# Nanobody mutations against a bacterial DUF1871 family protein

The target is a bacterial DUF1871 family protein.

Target sequence: MHDRRTHAKRITDEIRQVLIEQWDPIGVMDDPEWPRDEYDSYIGELYRYLARGESAEFIARHLCHLEESMMGLGRLPESVRLPVARALKAIDVSPRE

Starting nanobody, numbered sequentially along the chain: EVQLVESGGGLVKPGGSLRLSCAASGFTFSKAYMAWFRQAPGKEREFVSAIRRNGRIDYVDSVKGRFTISRDNAKNSLYLQMNSLRAEDTAVYYCAAIIQKPGTREPERYWGQGTLVTVSS

All structures and outcomes here are computed predictions, and none comes from an experiment.

## Variant 1

What happens when the binder has phenylalanine in place of both Tyr33 and Arg52, and leucine in place of Pro102?

Affinity is expected to fall. Neither this variant nor the starting design is placed reliably on the target, so contacts cannot explain the loss.

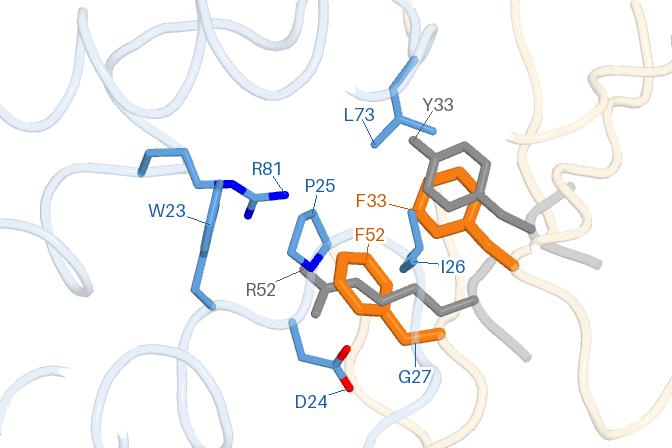
Phenylalanine in place of binder Arg52 and Tyr33, with old side chains gray, new ones orange, and target residues, including Trp23, Ile26 and Leu73, blue. The close-ups each come from a single predicted structure, whose polar contacts are dashed; only those that persist from model to model count as bonds in the text.

## Variant 2

How does the starting binder fare with histidine in place of Tyr33, serine in place of Arg53 and alanine in place of Pro107?

These mutations are expected to reduce affinity. They alter all three CDR loops at once, and the binding geometry is too uncertain to suggest a cause.

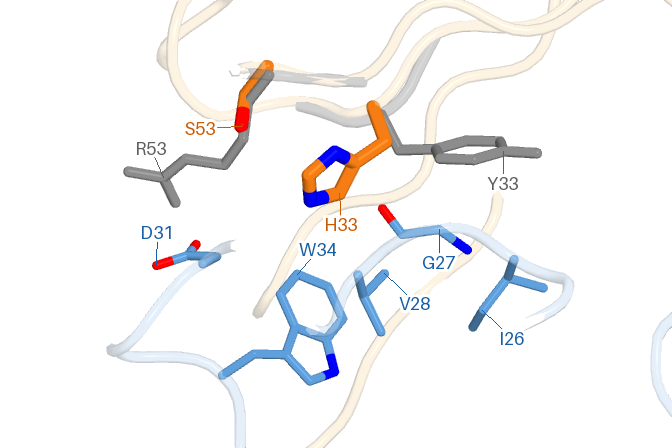
Histidine in place of binder Tyr33 and serine in place of Arg53, with the old binder overlaid on the new pose and target Ile26, Val28 and Trp34 shown.

## Variant 3

What about serine in place of binder Arg53, leucine in place of Asn54 and threonine in place of Ile98?

Predicted affinity drops below that of the start. No dependable model of the complex emerges to show why.

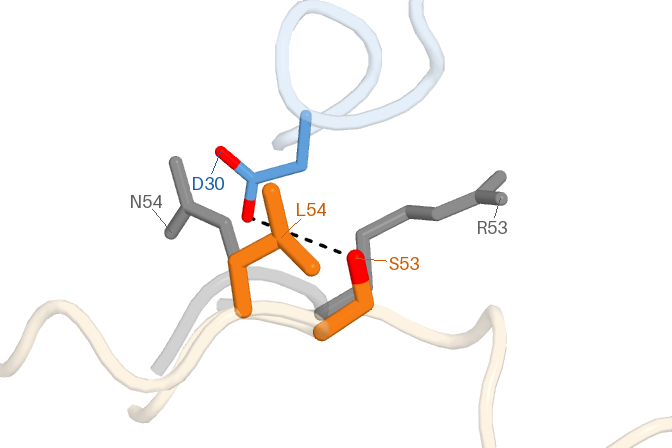
Serine in place of binder Arg53 and leucine in place of Asn54, with the old binder overlaid on the new pose and target Asp30 shown.

## Variant 4

What follows from phenylalanine in place of binder Arg52 and serine in place of both Arg56 and Arg109?

The set is expected to reduce affinity. It removes considerable positive charge, but with the binder's placement unresolved, the loss cannot be traced to that.

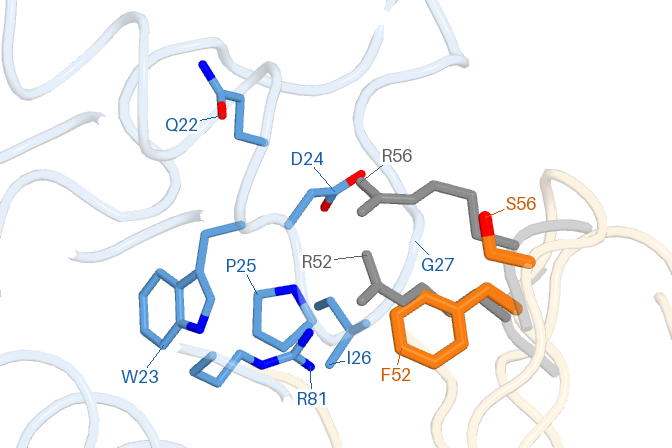
Phenylalanine in place of binder Arg52 and serine in place of Arg56, with target Gln22 through Gly27 and Arg81.

## Variant 5

How does the binder respond to lysine in place of Arg52 and aspartate in place of Gln100?

Expected affinity is about unchanged, and the start remains the best design so far. This variant does settle into a defined position. Lys52 hydrogen-bonds to the backbone of target Asp24 and Pro25, while Asp100 rests against target Ile26 and Trp34. Each also lies near a like charge on the target, Arg81 and Glu38 respectively, which may offset any benefit.

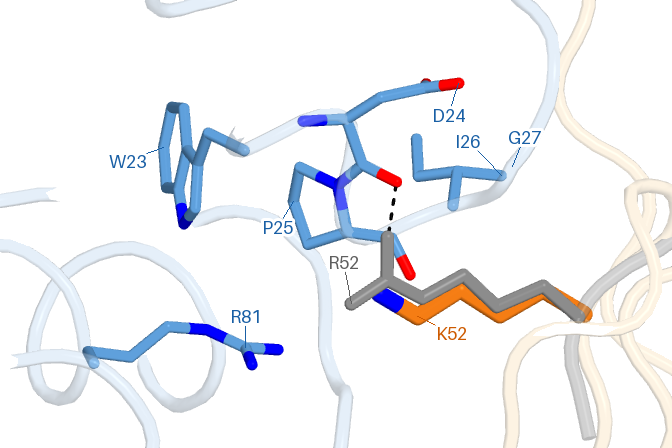
Lysine in place of binder Arg52, with target Trp23 through Gly27 and Arg81.

## Variant 6

What is the effect of phenylalanine in place of binder Arg53, tryptophan in place of Ile98 and serine in place of Arg105?

Reduced affinity is predicted. Tryptophan adds much bulk at position 98, though there is no trustworthy structure to show whether crowding is responsible.

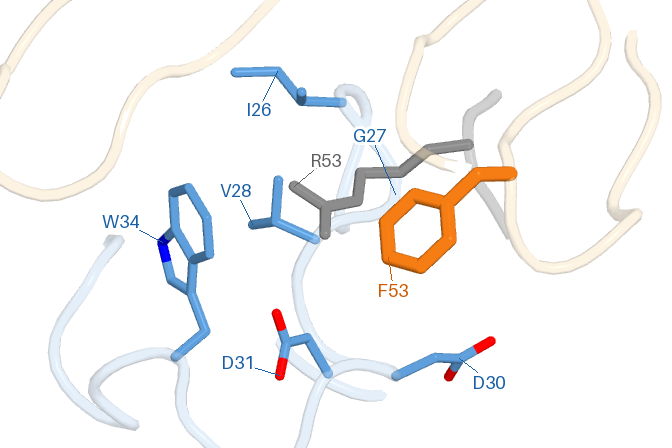
Phenylalanine in place of binder Arg53, with target Ile26, Val28, Asp31 and Trp34.

## Variant 7

How does a binder with phenylalanine in place of Arg52, isoleucine in place of Tyr59 and tyrosine in place of Arg109 compare?

It is expected to bind more weakly than the start, and its contacts are uncertain. Every variant with Phe52 has lost ground, but always alongside other mutations.

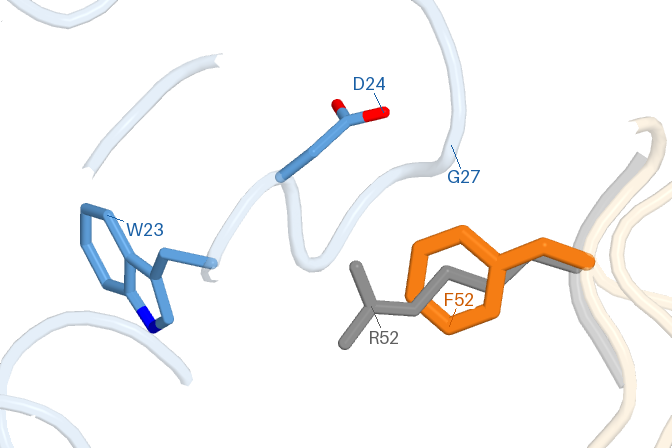
Phenylalanine in place of binder Arg52, with the old binder overlaid on the new pose and target Trp23, Asp24 and Gly27 shown.

## Variant 8

What comes of arginine in place of binder Ser30, isoleucine in place of Arg53 and glutamate in place of Asp58?

The mutations are expected to leave affinity much as it is, and they are not kept. The model still cannot say where the binder sits.

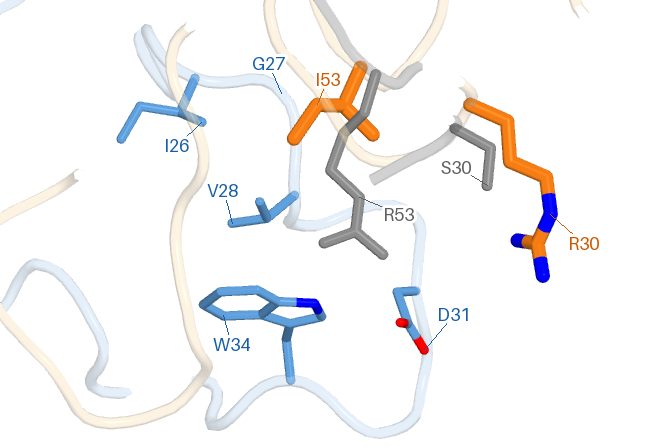
Isoleucine in place of binder Arg53 and arginine in place of Ser30, with target Ile26, Val28 and Trp34.

## Variant 9

What if the binder has glutamate in place of Arg56, threonine in place of Tyr59 and arginine in place of Ile98?

This combination is expected to reduce affinity. A charge at position 98 would be costly if buried, but that is conjecture without a reliable complex.

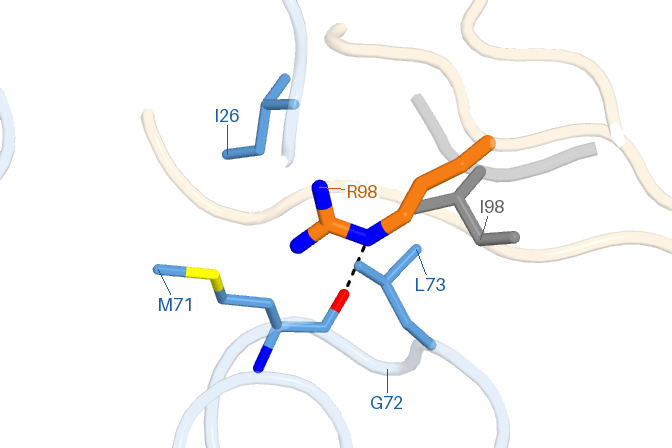
Arginine in place of binder Ile98, with target Ile26, Met71, Gly72 and Leu73.

## Variant 10

Where do lysine in place of Arg52, aspartate in place of Asn54 and alanine in place of Pro107 leave the binder?

Predicted affinity stays roughly level, with no firm contacts to interpret. The start is still the best design so far.

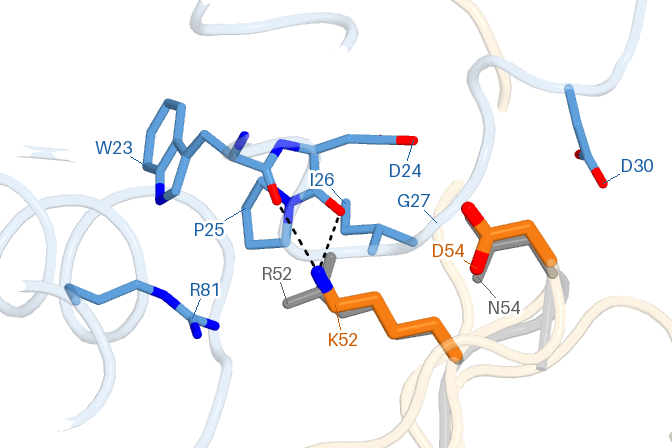
Lysine in place of binder Arg52 and aspartate in place of Asn54, with target Asp24, Gly27, Asp30 and Arg81.

## Variant 11

What do valine in place of Ile98 and tryptophan in place of Pro107, both in the binder's CDR3, do?

They are expected to enhance affinity greatly, and this becomes the best design so far. The previously uncertain binder now has a well-defined position. Val98 lies against target Leu73, and Trp107 against target Ile26, Val28, Trp34 and Met71.

A broad aromatic ring plausibly covers this hydrophobic patch in a way that proline, or the alanine of variants 2 and 10, cannot. Valine is compact and nonpolar, which may suit the space beside Leu73 better than the threonine, tryptophan or arginine tried earlier. Because the mutations arrive together, neither can take sole credit.

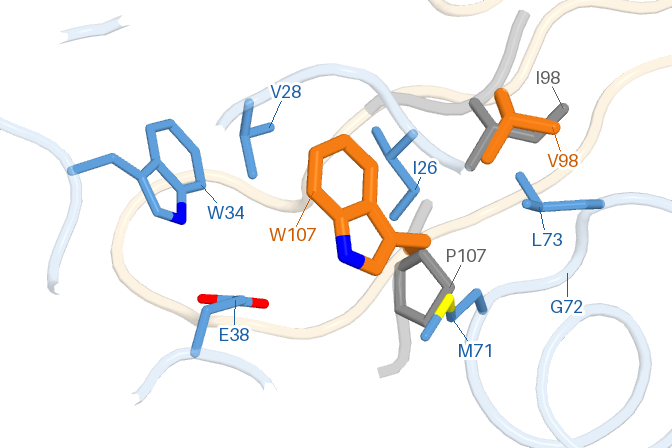
Tryptophan in place of binder Pro107 and valine in place of Ile98, with target Ile26, Val28, Trp34, Met71 and Leu73.

## Variant 12

Building on variant 11, what happens with methionine in place of Arg52, threonine in place of Asn54 and leucine in place of Tyr59, all in CDR2?

Expected affinity falls sharply. Met52 still touches target Pro25 through Gly27 but lacks arginine's hydrogen bonds to the backbone of target Trp23 and Asp24. Thr54 loses asparagine's hydrogen bonds to target Gly27 and Asp30, while position 59 only grazes target Val80 either way.

Binder Arg53 also loses its backbone pairing with target Ile26. Its new salt bridge to target Asp31, and new bonds from binder Arg56 to the target backbone, apparently do not make up for a loosened fit along this loop.

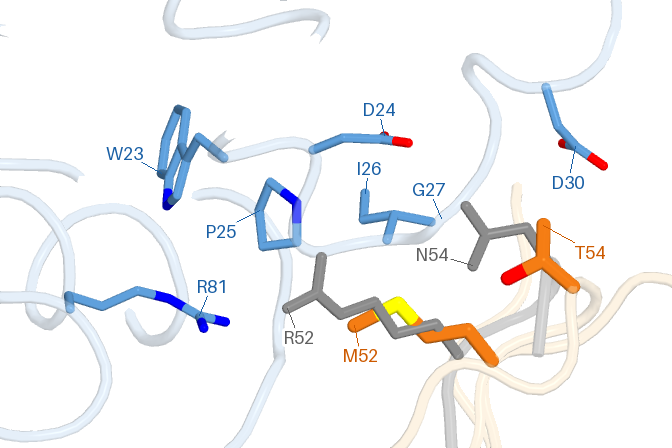
Methionine in place of binder Arg52 and threonine in place of Asn54, with target Trp23 through Gly27 and Asp30.

## Variant 13

How does variant 11 fare with valine in place of Tyr33 and histidine in place of both Asn54 and Val98?

The mutations are expected to reduce affinity severely, and the binder no longer has a reliable placement. Tyr33 and Val98 had both touched target Leu73, and Asn54 had bonded to target Gly27 and Asp30. A shorter side chain at 33 and a more polar one at 98 may uncover Leu73, though His54 could also contribute.

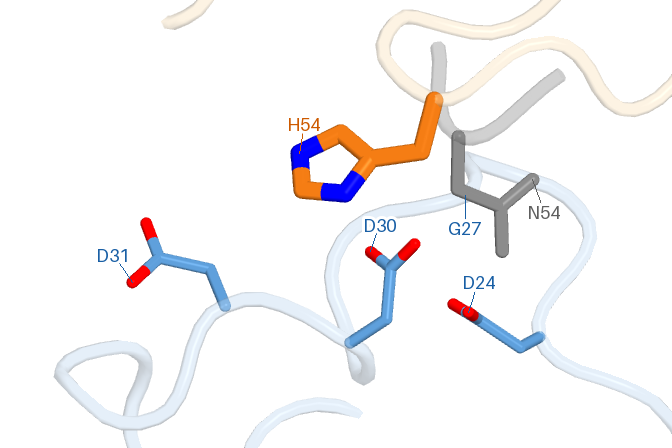
Histidine in place of binder Asn54, with target Asp24, Gly27, Asp30 and Asp31.

## Variant 14

What if variant 11 takes tyrosine in place of Arg52, isoleucine in place of Arg53 and serine in place of Arg109?

This set is expected to enhance affinity and is carried forward. Tyr52 gives up arginine's bonds to the target backbone but stays against Pro25 through Gly27. It also hydrogen-bonds to target Arg81, probably relieving a repulsion between like charges. Ile53 keeps the backbone pairing with target Ile26 while letting go of Val28 and Trp34.

In CDR3, Ser109 touches target Leu73 where arginine touched Gly72. Binder Phe37 now reaches Leu73 too, and Tyr33 takes over from Trp107 in contacting target Met71. Less repulsion and closer packing may both help, but their shares cannot be separated.

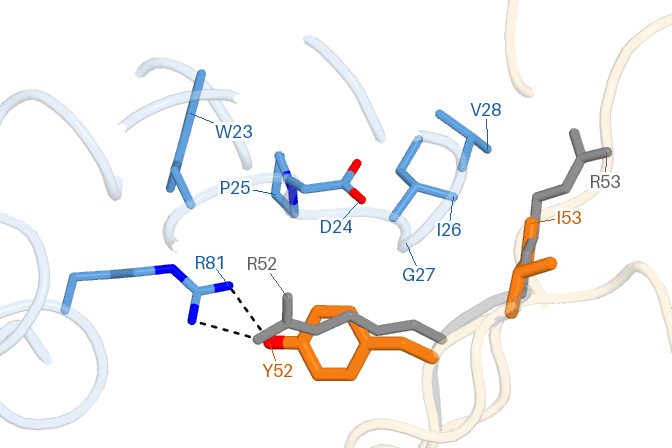
Tyrosine in place of binder Arg52 and isoleucine in place of Arg53, with target Trp23 through Val28 and Arg81.

## Variant 15

Starting from variant 14, what is the effect of isoleucine in place of Tyr33 and histidine in place of Arg105?

Lower affinity is predicted. In CDR1, Tyr33 spans target Ile26, Met71 and Leu73, whereas isoleucine reaches only Ile26. In CDR3, His105 stays beside target Pro35 but replaces a salt bridge to Glu38 with a hydrogen bond, which is probably weaker. Binder Ile53 also loses its hold on target Ile26, suggesting that the disturbance spreads to CDR2.

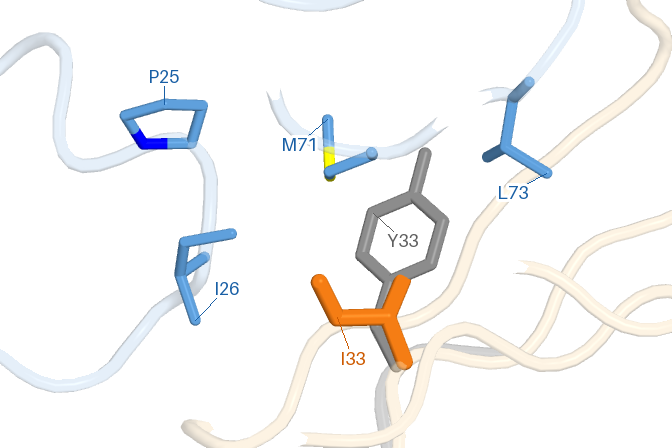
Isoleucine in place of binder Tyr33, with target Pro25, Ile26, Met71 and Leu73.

## Variant 16

How does variant 14 respond to arginine in place of Ser30, lysine in place of Tyr52 and phenylalanine in place of Trp107?

Affinity is expected to rise, making this the best design so far. Lys52 restores hydrogen bonds to the backbone of target Trp23 and Asp24, although it trades the bond to Arg81 for a nearby like charge. Phe107 covers target Ile26, Val28 and Trp34 as tryptophan did, so the smaller ring seems sufficient. Position 30 makes no lasting contact before or after.

Binder Arg56 shifts its bonding from the backbone of target Trp23 and Asp24 to that of Glu21, away from Arg81, and binder Arg105 gains contact with target Trp34. The gain may reflect this wider rearrangement, since Lys52 brings no clear predicted benefit in variants 5 and 10.

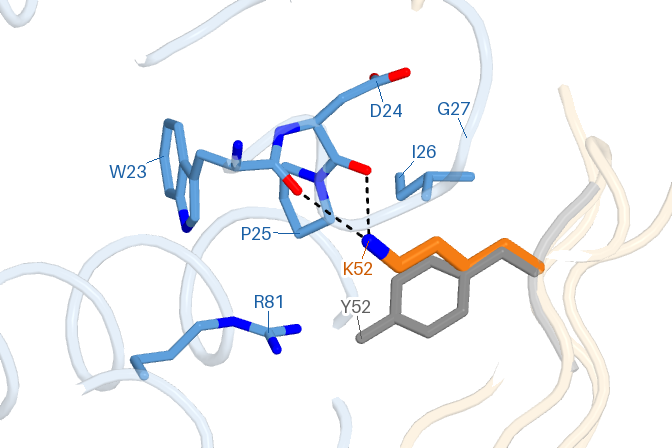
Lysine in place of binder Tyr52, with target Trp23 through Gly27 and Arg81.

## Variant 17

What follows when variant 16 has asparagine in place of both Tyr33 and Arg56, and leucine in place of Ile53?

These mutations are expected to reduce affinity greatly. Asn33 bonds to the backbone of target Ile26 but gives up tyrosine's broad hydrophobic contact. Leu53 touches target Gly27 and no longer pairs with Ile26, and Asn56 loses the bond to target Glu21. Binder Asn54 also loses its pairing with target Gly27, so CDR2 appears to slip out of register.

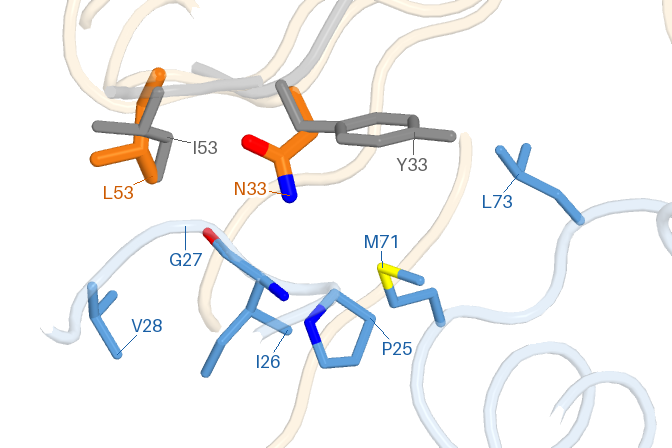
Asparagine in place of binder Tyr33 and leucine in place of Ile53, with target Ile26, Gly27, Met71 and Leu73.

## What this target wants from a binder

Variant 16 is the best overall, with predicted affinity far above the start. It carries Arg30, Lys52, Ile53, Val98, Phe107 and Ser109.

Its sequence: EVQLVESGGGLVKPGGSLRLSCAASGFTFRKAYMAWFRQAPGKEREFVSAIKINGRIDYVDSVKGRFTISRDNAKNSLYLQMNSLRAEDTAVYYCAAVIQKPGTREFESYWGQGTLVTVSS

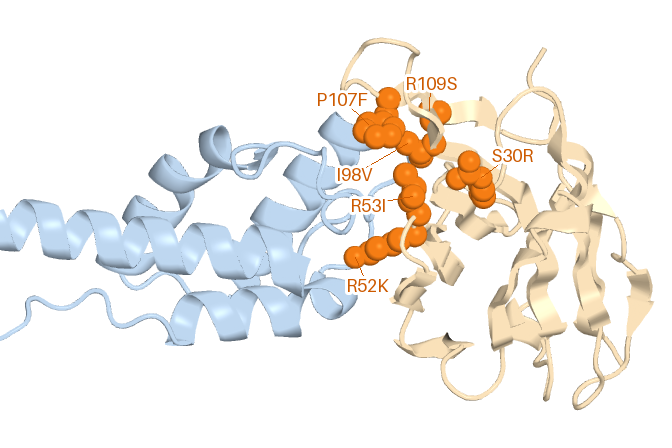
The whole final complex, with the target pale blue, the binder pale orange, and side chains that differ from the start as orange spheres.

The predictions favor nonpolar cover for two neighboring target patches. An aromatic ring at binder position 107 meets target Ile26, Val28 and Trp34. Tyrosine at 33 and a compact valine at 98 meet target Met71 and Leu73, with binder Phe37, Ser109 and Trp111 also gathered around Leu73.

Along the target stretch from Trp23 to Gly27, they favor a hydrogen-bond donor at binder position 52, such as lysine, arginine or tyrosine, with Ile53 and Asn54 pairing backbone to backbone and Arg56 reaching target Glu21. The favored design also keeps salt bridges from binder Arg105 to target Glu38 and from binder Asp58 to target Arg81, while framework Phe47 rests on target Leu76, Pro77 and Val80.

The predictions disfavor replacing Tyr33, putting a nonpolar side chain at 52 or a bulky or polar one at 98, and disturbing the CDR2 backbone pairing. Every variant combines several mutations, so these preferences are inferences from the overall pattern.